# An antibody Fv against phosphoribosyl-AMP cyclohydrolase

The starting design is an antibody Fv modelled against phosphoribosyl-AMP cyclohydrolase from Lacticaseibacillus paracasei, where it sits across a helix and the neighboring strands and loops.

Target sequence: MITLDWEKANGLITTVVQDATTKQVLMVAYMNQESLAKTMATGETWFWSRSRKTLWHKGATSGNIQMVKTIAVDCDADTLLVTVDPAGPACHTGHISCFYRHYPEGKDLT

Starting design: VH: QVQLVQSGAEVKKPGASVKVSCKAFGYTSDIFAIHWVRQAPGQGLEWVGWIVLALGYTNYAQKFQGRVTMTRDTSISTAYMELSRLRSDDTAVYYCARPSVKTNGMAIWGQGTMVTVSS VL: DIQMTQSPSSVSASVGDRVTIACRASESIYKTLNWYQQRPGKAPQLLIYAASYLASGVPSRFSGSGSGTDFTLTINSLQPEDFATYYCQQDQSRYDTFGGGTKLEIK

Co-folded model of the target and the binder:
């Protein structure tokens, strides 16, 4: 049984969301213990919103839910890799992935 | 591929406790919770709570706080629900259920365990 | 707790009919709503999740819609095996809740 390093993470575990089929990184967000437990209870990704200081059910409004397939932990136990089957775009802009712009120019990736 | 098999029917007197088991067969993932849902005879479905198997975290409906305890034994892929201080209105079929990797919600259900509380 | 109100409590219909069942939440649950079918003497089965997605193996005559507080389950071209009780359920809040159920009887 692996214990997550909540203390190192200051109570918020970085969570990388990856498409289970394409392996594309879709987004990065944060989970506290409650949102992780809710993710496991529902089978859909739930995050902790740092700005709103509340649970965030990804896709609850849009219908673009993320169905959890696997959860992996990094070597330091402070980051999660959650593979998902996405029902639609991960980004509110309509892009499949939130990582759609080049840095530093801001031009869209193709 | 995942099947949930529950323990057999129980008859109890008021004031006793009951412990129902739910064993997973086939491929099982410890990342999902086991939910417990009950149904009194002729009545609707009532959510009791869940336990996240991997973490041991529990979440109980407010109605059952202080009377229900959910535990697990991951070595035998089994979840447990114990309800104490039983009364006649706890008579119900108790189901365990969980999400699947294909669909969310309570996609997989056990067969149910009848618990009868009578004097 | 979020209260889920189903209507009607029962409905009689004939094979081939279109049936609509309503579910109302006491506060917004967005699209975080599931539908279950329970045939007599059986465990419930998931029909719809996230308001409108069909669970695996569910016939296309079933559909769900709605968002916020008002949701519907529709059965097009009712079949004899659809005789059952239907429940909505939300898992938006900390505590899951079910609607009271709608019993569908075949005339």

Binder residues carry the prefix VH or VL and are numbered sequentially along each chain, not by an antibody scheme. Residues without a prefix belong to the target.

VH covers the end of the target helix. VH A33 and VH H35 hydrogen-bond to the backbones of M40 and A41, CDR-H2 lies against the helix, and CDR-H3 reaches E44, M67 and K69. VL meets K38, H57 and the loop from A60 to I65. All structures and binding outcomes here are computed predictions, not assay results.

## 1. Replacements in CDR-H3 and CDR-L3

VH K102->M + VL Q92->M is predicted to bind far worse than the starting design. The lysine only grazes M67 and K69, and the glutamine lies loosely beside K38, W46, H57 and A60. With both polar groups exchanged for methionine, no reliable pose emerges. Such light contacts do not explain the loss, and neither replacement can be singled out.

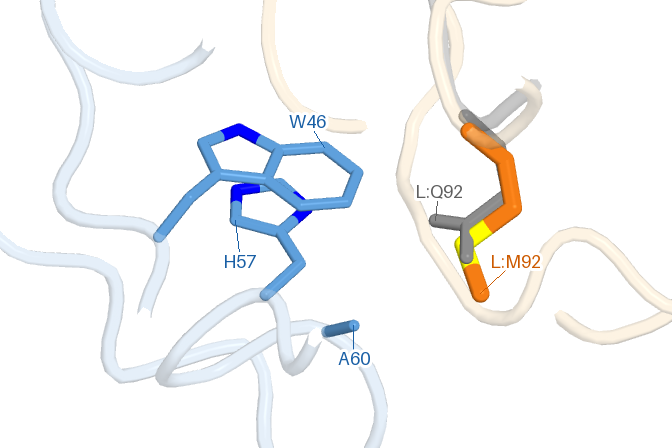
VL Q92->M, with the old side chain gray, the new one orange, and target W46, H57 and A60 blue. Throughout, dashed lines are the polar contacts of just the one model drawn; the discussion ignores those that don't recur across predictions.

## 2. Replacements in CDR-H1 and CDR-H2

The calculation strongly disfavors VH A33->I + VH A54->I. VH A33 rests against A41 while sharing a backbone hydrogen bond with M40, and VH A54 just brushes M1. The candidate cannot be placed with confidence. A branched side chain at VH 33 may crowd the helix, though either isoleucine could be responsible.

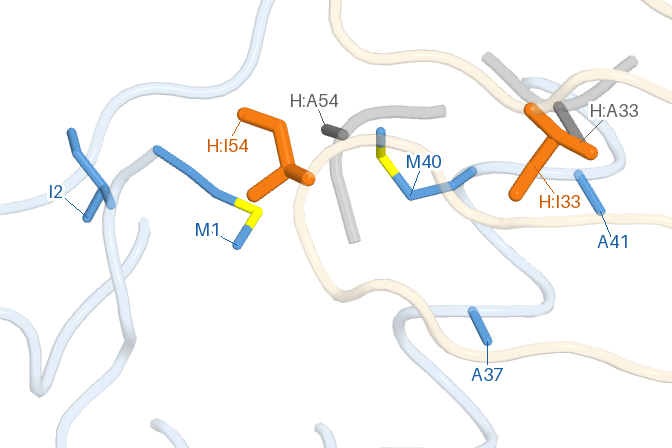
VH A33->I + VH A54->I beside target M1, I2, A37, M40 and A41.

## 3. A replacement in CDR-H1

With VH F32->Y, predicted affinity falls sharply. The phenylalanine lies against G43, just past the helix, whereas the tyrosine version has no dependable pose. Burying a hydroxyl without a partner is costly, so one inference is that the interface, as arranged in this design, cannot accommodate it.

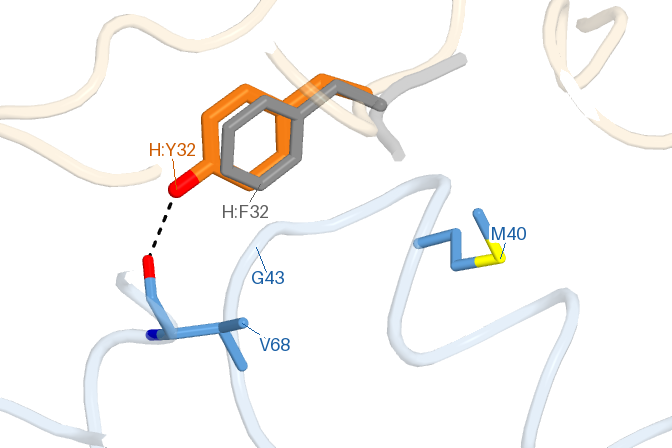
VH F32->Y near target M40, G43 and V68.

## 4. Replacements in CDR-L2 and CDR-L3

VL Y53->Q + VL R94->D underperforms badly in silico. The tyrosine hydrogen-bonds to the G63 backbone and covers I65 and A87, while the arginine only skims E34 and K38. The new pose is uncertain. Losing the aromatic surface is a plausible cause, but so is placing a negative charge near E34.

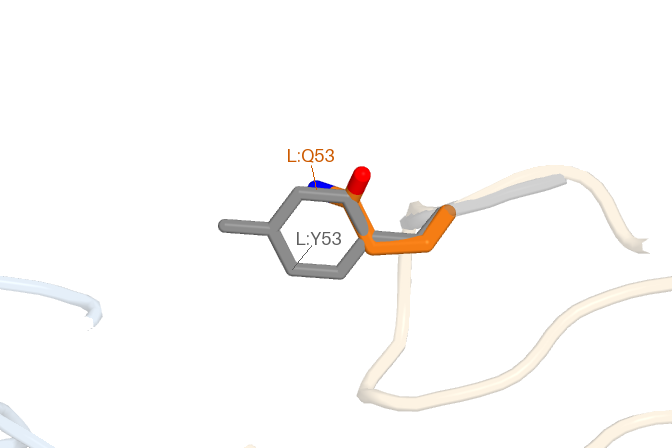
VL Y53->Q, with the old binder laid onto the new pose and no target residue near enough to draw.

## 5. A replacement in CDR-L1

VL Y30->G is slightly favored by the calculation and becomes the best design so far. The ring's packing against A60 and T61 shrinks to a marginal contact with A60. Elsewhere, VH G105 gains a backbone hydrogen bond with T42, and VL Q92 bonds to H57. A small resettling of the Fv may offset the missing ring.

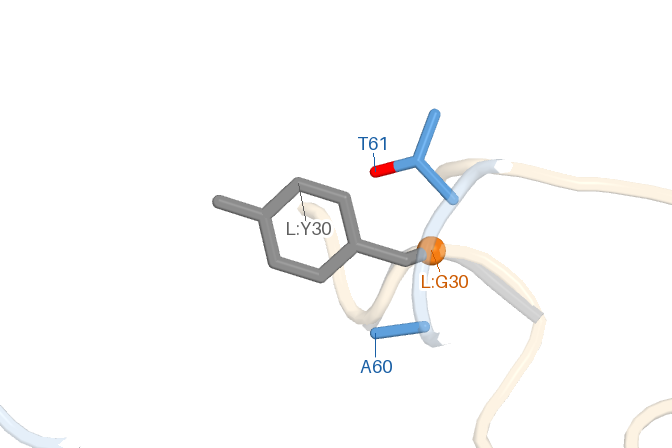
VL Y30->G next to target A60 and T61.

## 6. Replacements in CDR-L1 and CDR-L3

VL T32->V + VL Q92->L is expected to reduce affinity greatly. Both original side chains hydrogen-bond to H57. Valine still touches H57 and adds A60, and leucine leans on W46, but neither side chain can form a hydrogen bond. VH also loses packing with L36, T70 and I71. The pair suggests that nonpolar contact is a poor substitute for polar partners around the target histidine.

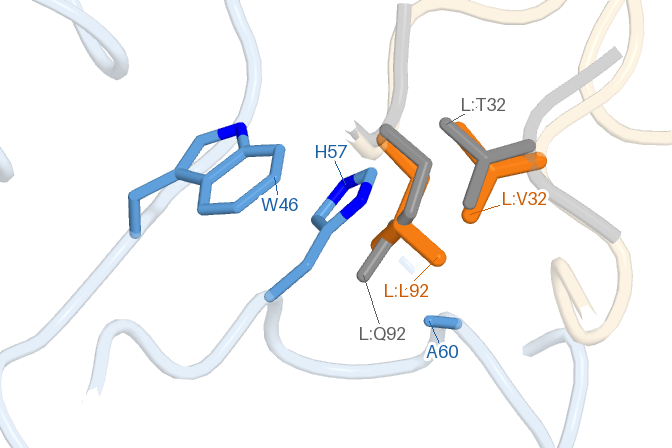
VL T32->V + VL Q92->L around target W46, H57 and A60.

## 7. Replacements in CDR-L1 and CDR-L3

Predicted affinity rises with VL G30->Y + VL D91->P, and both are carried forward. The restored tyrosine rests on A60. Proline keeps the backbone hydrogen bond to K38 but gives up the aspartate's packing against T42. The bond from VH G105 to T42 and a salt bridge from VL D96 to K38 also disappear, so the contacts do not explain the gain.

This candidate differs from the start only by VL D91->P, which isolates the proline as its advantage over that design. It may stiffen the loop in a useful shape.

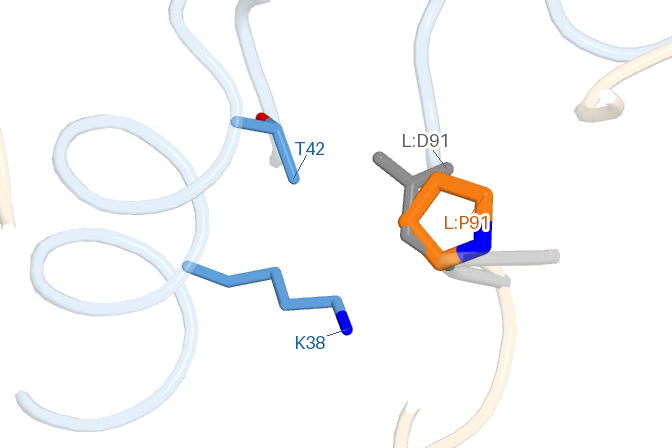
VL D91->P with target K38 and T42.

## 8. A replacement in CDR-H1

VH H35->V is predicted to bind much worse than the best design so far. Histidine hydrogen-bonds to the backbone of A41, and with valine no trustworthy pose is found. Carbonyls at the end of a helix often need outside partners, a role that the short, nonpolar valine presumably leaves unfilled.

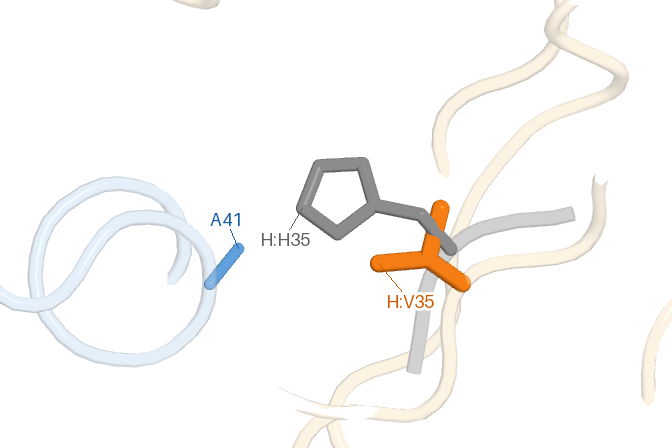
VH H35->V beside target A41.

## 9. A replacement in CDR-H1

VH F32->M is heavily disfavored by the calculation. Methionine retains the contact with G43 and adds M40. Further contacts appear at M40, T61 and S62, while VL Y53 leaves A87. These changes do not account for so large a loss, but a rigid ring may suit this spot better than a flexible chain.

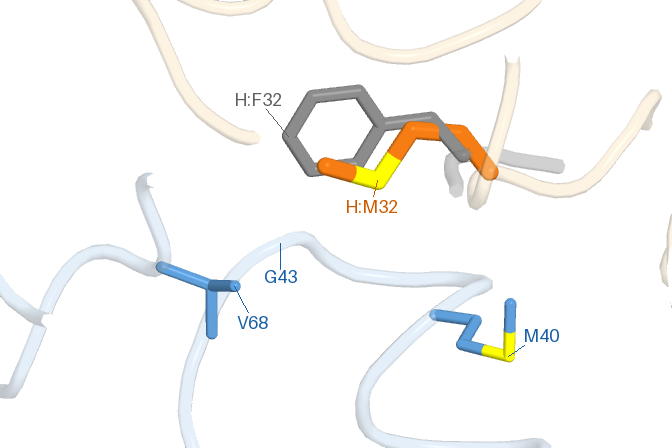
VH F32->M among target M40, G43 and V68.

## 10. Replacements in CDR-H1 and CDR-H3

VH F32->Y + VH N104->T leaves predicted affinity about level and is not retained. The ring shifts from G43 to M40 and I71, and VH A33 loses its backbone bond with M40. Threonine preserves the asparagine's hydrogen bond to E44 and its packing with E44 and M67. Tyrosine alone is very costly in candidate 3, so the threonine, the proline now at VL 91, or both may compensate.

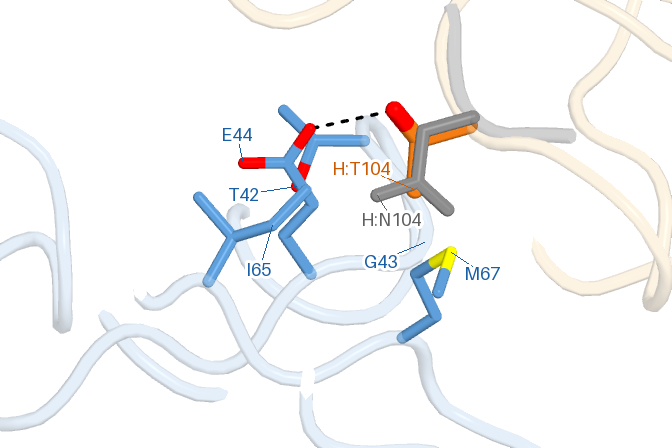
VH N104->T with target T42, G43, E44, I65 and M67.

## 11. Replacements in CDR-L3

Predicted affinity falls steeply for VL P91->G + VL Q92->A. Glycine maintains the backbone bond to K38, but alanine loses the glutamine's bond to H57 and most of its contact with W46. A looser loop and a missing polar partner could both contribute, and new VH contacts with M1, E34 and M40 do not make up the difference.

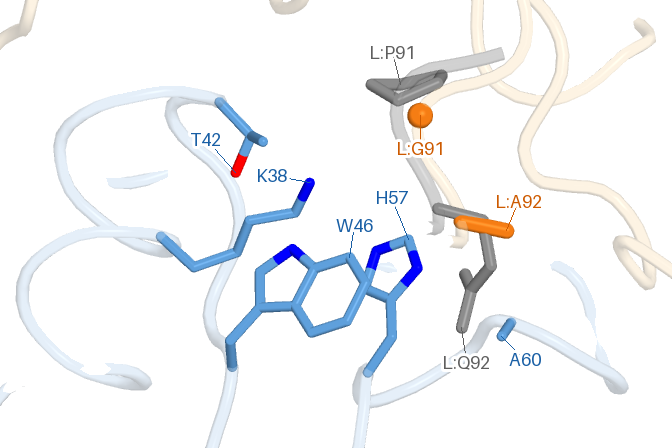
VL P91->G + VL Q92->A near target K38, T42, W46, H57 and A60.

## 12. Replacements in CDR-L1 and CDR-L2

VL K31->L + VL Y53->H performs about the same in silico and is not adopted. Leucine loses the lysine's packing with S62 but keeps the backbone bond with A60. Histidine gives up the tyrosine's bond to G63 and only grazes G63 and A87. Those side-chain contacts therefore seem dispensable, at least in this pairing.

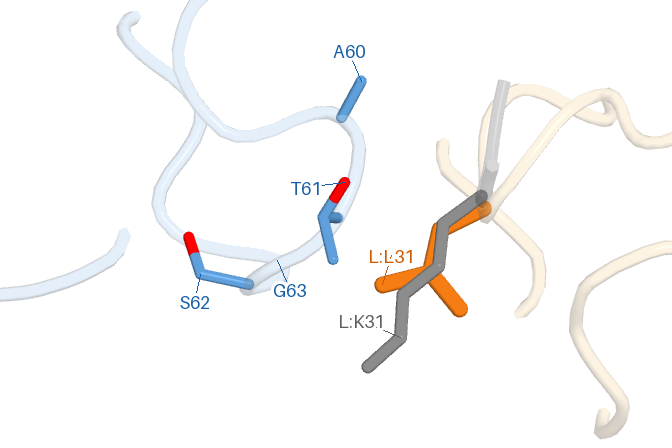
VL K31->L along target A60, T61, S62 and G63.

## 13. A replacement in CDR-L1

The calculation is essentially indifferent to VL Y30->E, so tyrosine stays. Glutamate still lies against A60 and adds a hydrogen bond to T61, while VH L55 loses contact with L36. Since tyrosine, glycine and glutamate give similar results, VL 30 appears to be a permissive position.

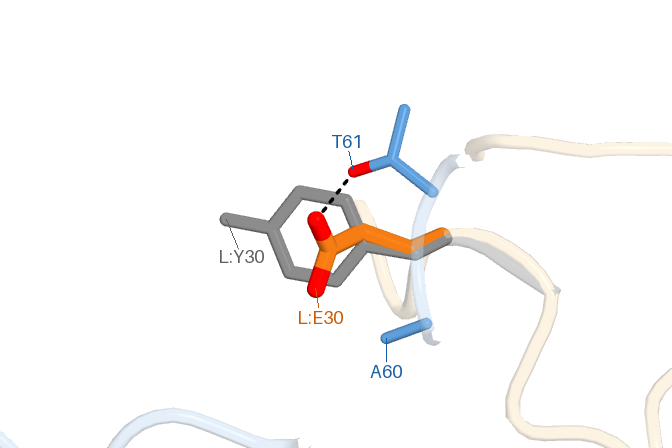
VL Y30->E beside target A60 and T61.

## 14. A replacement in CDR-L3

VL Q92->F is predicted to bind worse. Glutamine lies against W46 and hydrogen-bonds to H57, whereas phenylalanine makes only glancing contact with K38 and W46. VL K31 also slips away from S62. This candidate isolates VL 92 and suggests that a bulky nonpolar group fits poorly there, despite the aromatic neighbors on the target.

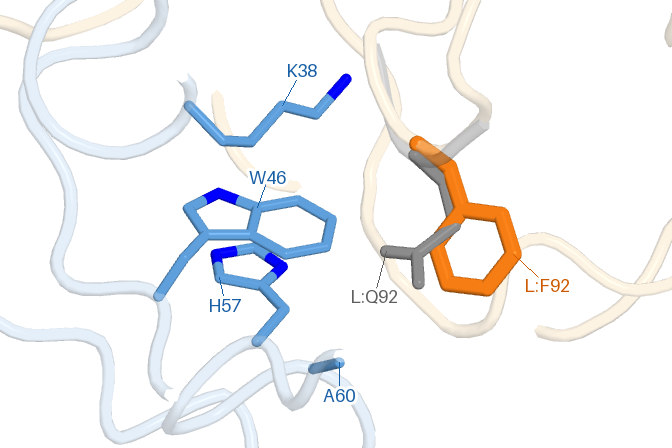
VL Q92->F with target K38, W46, H57 and A60.

## 15. Replacements in CDR-L3

In silico, VL P91->W + VL D96->Y underperforms by a wide margin. The proline bonds to K38 through its backbone, and the aspartate is only just in reach of that lysine. With two large rings in their place, no convincing pose remains. Crowding or lost loop rigidity may be responsible, but the replacements cannot be separated.

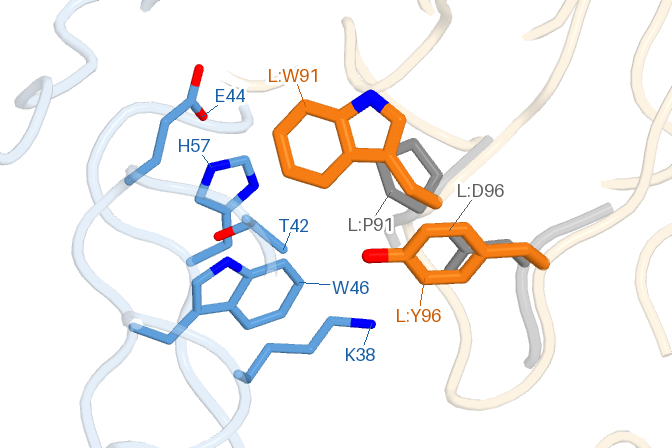
VL P91->W + VL D96->Y near target K38, T42, E44, W46 and H57.

## 16. Replacements in CDR-H2 and CDR-H3

VH L53->P + VH N104->P is expected to enhance affinity greatly and becomes the best design so far. VH 53 goes from no consistent contact to a faint one with M1. VH P104 gives up the hydrogen bond to E44 but fits against G43 as well as E44 and M67. Next door, VH G105 regains its backbone bond with T42, and VH L55 adds contact with A37.

Proline restricts backbone rotation, so each replacement may hold its loop in a shape that suits the helix end. The contact changes are clearer at VH 104, but the credit belongs to the pair.

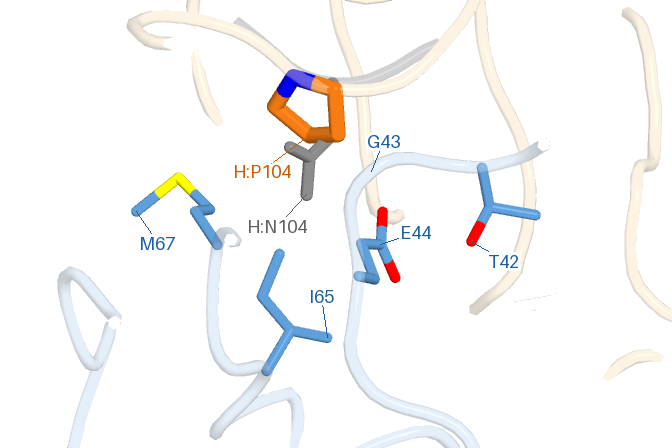
VH N104->P beside target T42, G43, E44, I65 and M67.

## 17. Replacements in CDR-H2 and CDR-L3

Predicted affinity hardly moves with VH L55->V + VL Q92->D, and neither is kept. Valine loses the leucine's packing with L36, A37 and M40, and aspartate stays near H57 without the glutamine's hydrogen bond. The contacts do not explain why these losses are tolerated. At VL 92, polarity may matter more than that particular bond.

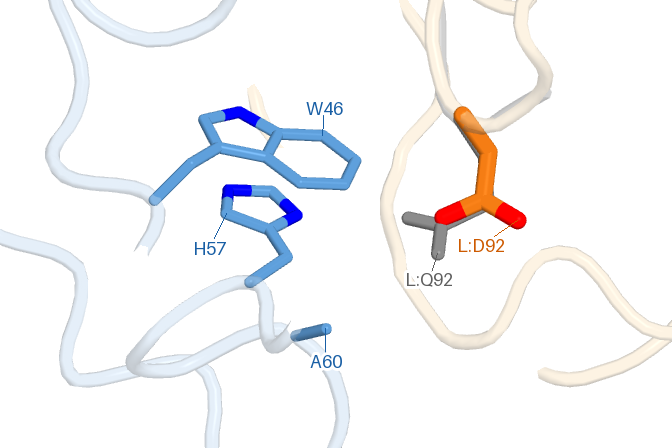
VL Q92->D among target W46, H57 and A60.

## 18. A replacement in CDR-L3

VL R94->K is predicted to bind about equally well, and arginine remains. Both side chains are positive and only brush K38, while small packing gains and losses occur elsewhere. The result is consistent with a conservative exchange at the edge of the interface.

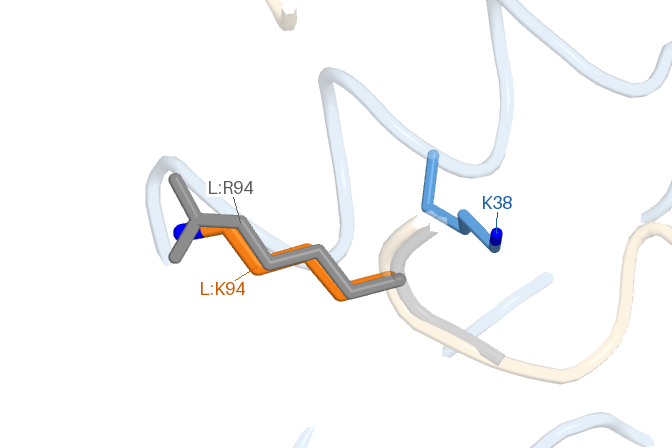
VL R94->K near target K38.

## 19. Replacements in CDR-H2 and CDR-L1

VH A54->M + VL K31->T is neither favored nor disfavored by the calculation and is not carried forward. Methionine makes fuller contact with M1 than alanine does. Threonine keeps the backbone bond with A60 and adds packing and a further hydrogen bond there. CDR-H2 meanwhile loses contact with L36 and A37, which may cancel the gains.

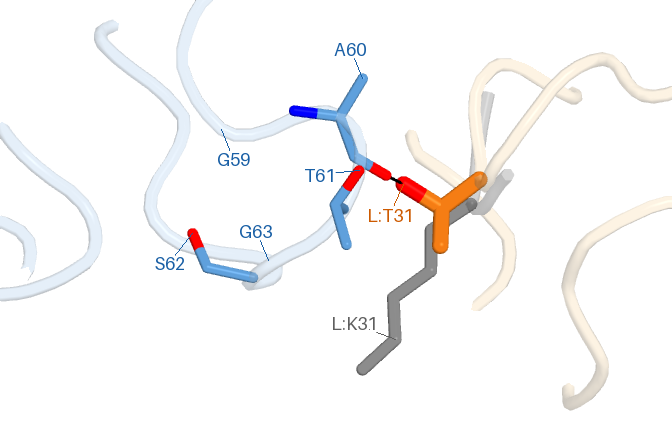
VL K31->T along target G59, A60, T61, S62 and G63.

## The final design and what the target wants

The overall best is candidate 16, which differs from the start by VH L53->P + VH N104->P + VL D91->P. It is predicted to bind far better than the starting design, and its interface is modelled with confidence.

Final design: VH: QVQLVQSGAEVKKPGASVKVSCKAFGYTSDIFAIHWVRQAPGQGLEWVGWIVPALGYTNYAQKFQGRVTMTRDTSISTAYMELSRLRSDDTAVYYCARPSVKTPGMAIWGQGTMVTVSS VL: DIQMTQSPSSVSASVGDRVTIACRASESIYKTLNWYQQRPGKAPQLLIYAASYLASGVPSRFSGSGSGTDFTLTINSLQPEDFATYYCQQPQSRYDTFGGGTKLEIK

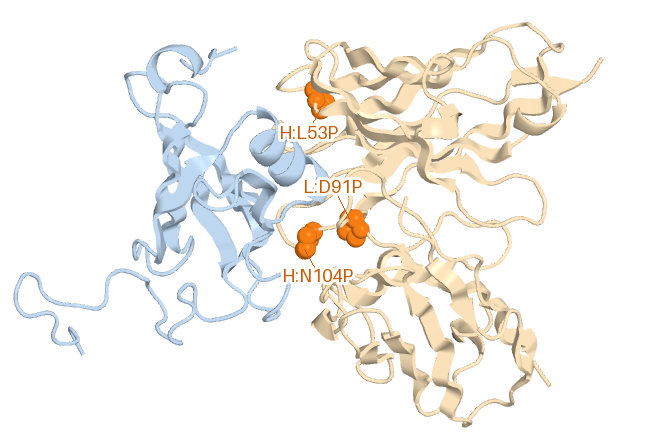
The whole final complex, with the target pale blue, the binder pale orange and the side chains that differ from the start as orange spheres.

The predictions favor a binder that matches the target's backbone around the end of its helix. VH A33, VH H35 and VH G105 hydrogen-bond to M40, A41 and T42, with VH F32 against G43 and VH W50 and VH V52 on the helix face. Histidine is preferred to valine at VH 35. Phenylalanine is the safest choice at VH 32, where methionine is strongly disfavored and tyrosine depends on context. Keeping VH 33 small is prudent, although the evidence comes from a pair.

The predictions also favor proline at VL 91 and, together, at VH 53 and VH 104, plausibly because they fix loop shapes. Around target H57 they favor polar side chains, such as threonine at VL 32 and glutamine at VL 92. VL 30 tolerates varied side chains, as does VL 31, which holds A60 through its backbone.

The calculations argue against nonpolar residues at VL 92 and, on paired evidence, against glycine at VL 91 or large rings at VL 91 and VL 96. Added contacts alone are a poor guide to predicted affinity, which appears to depend more on well-shaped loops and suitable partners for the target's polar groups.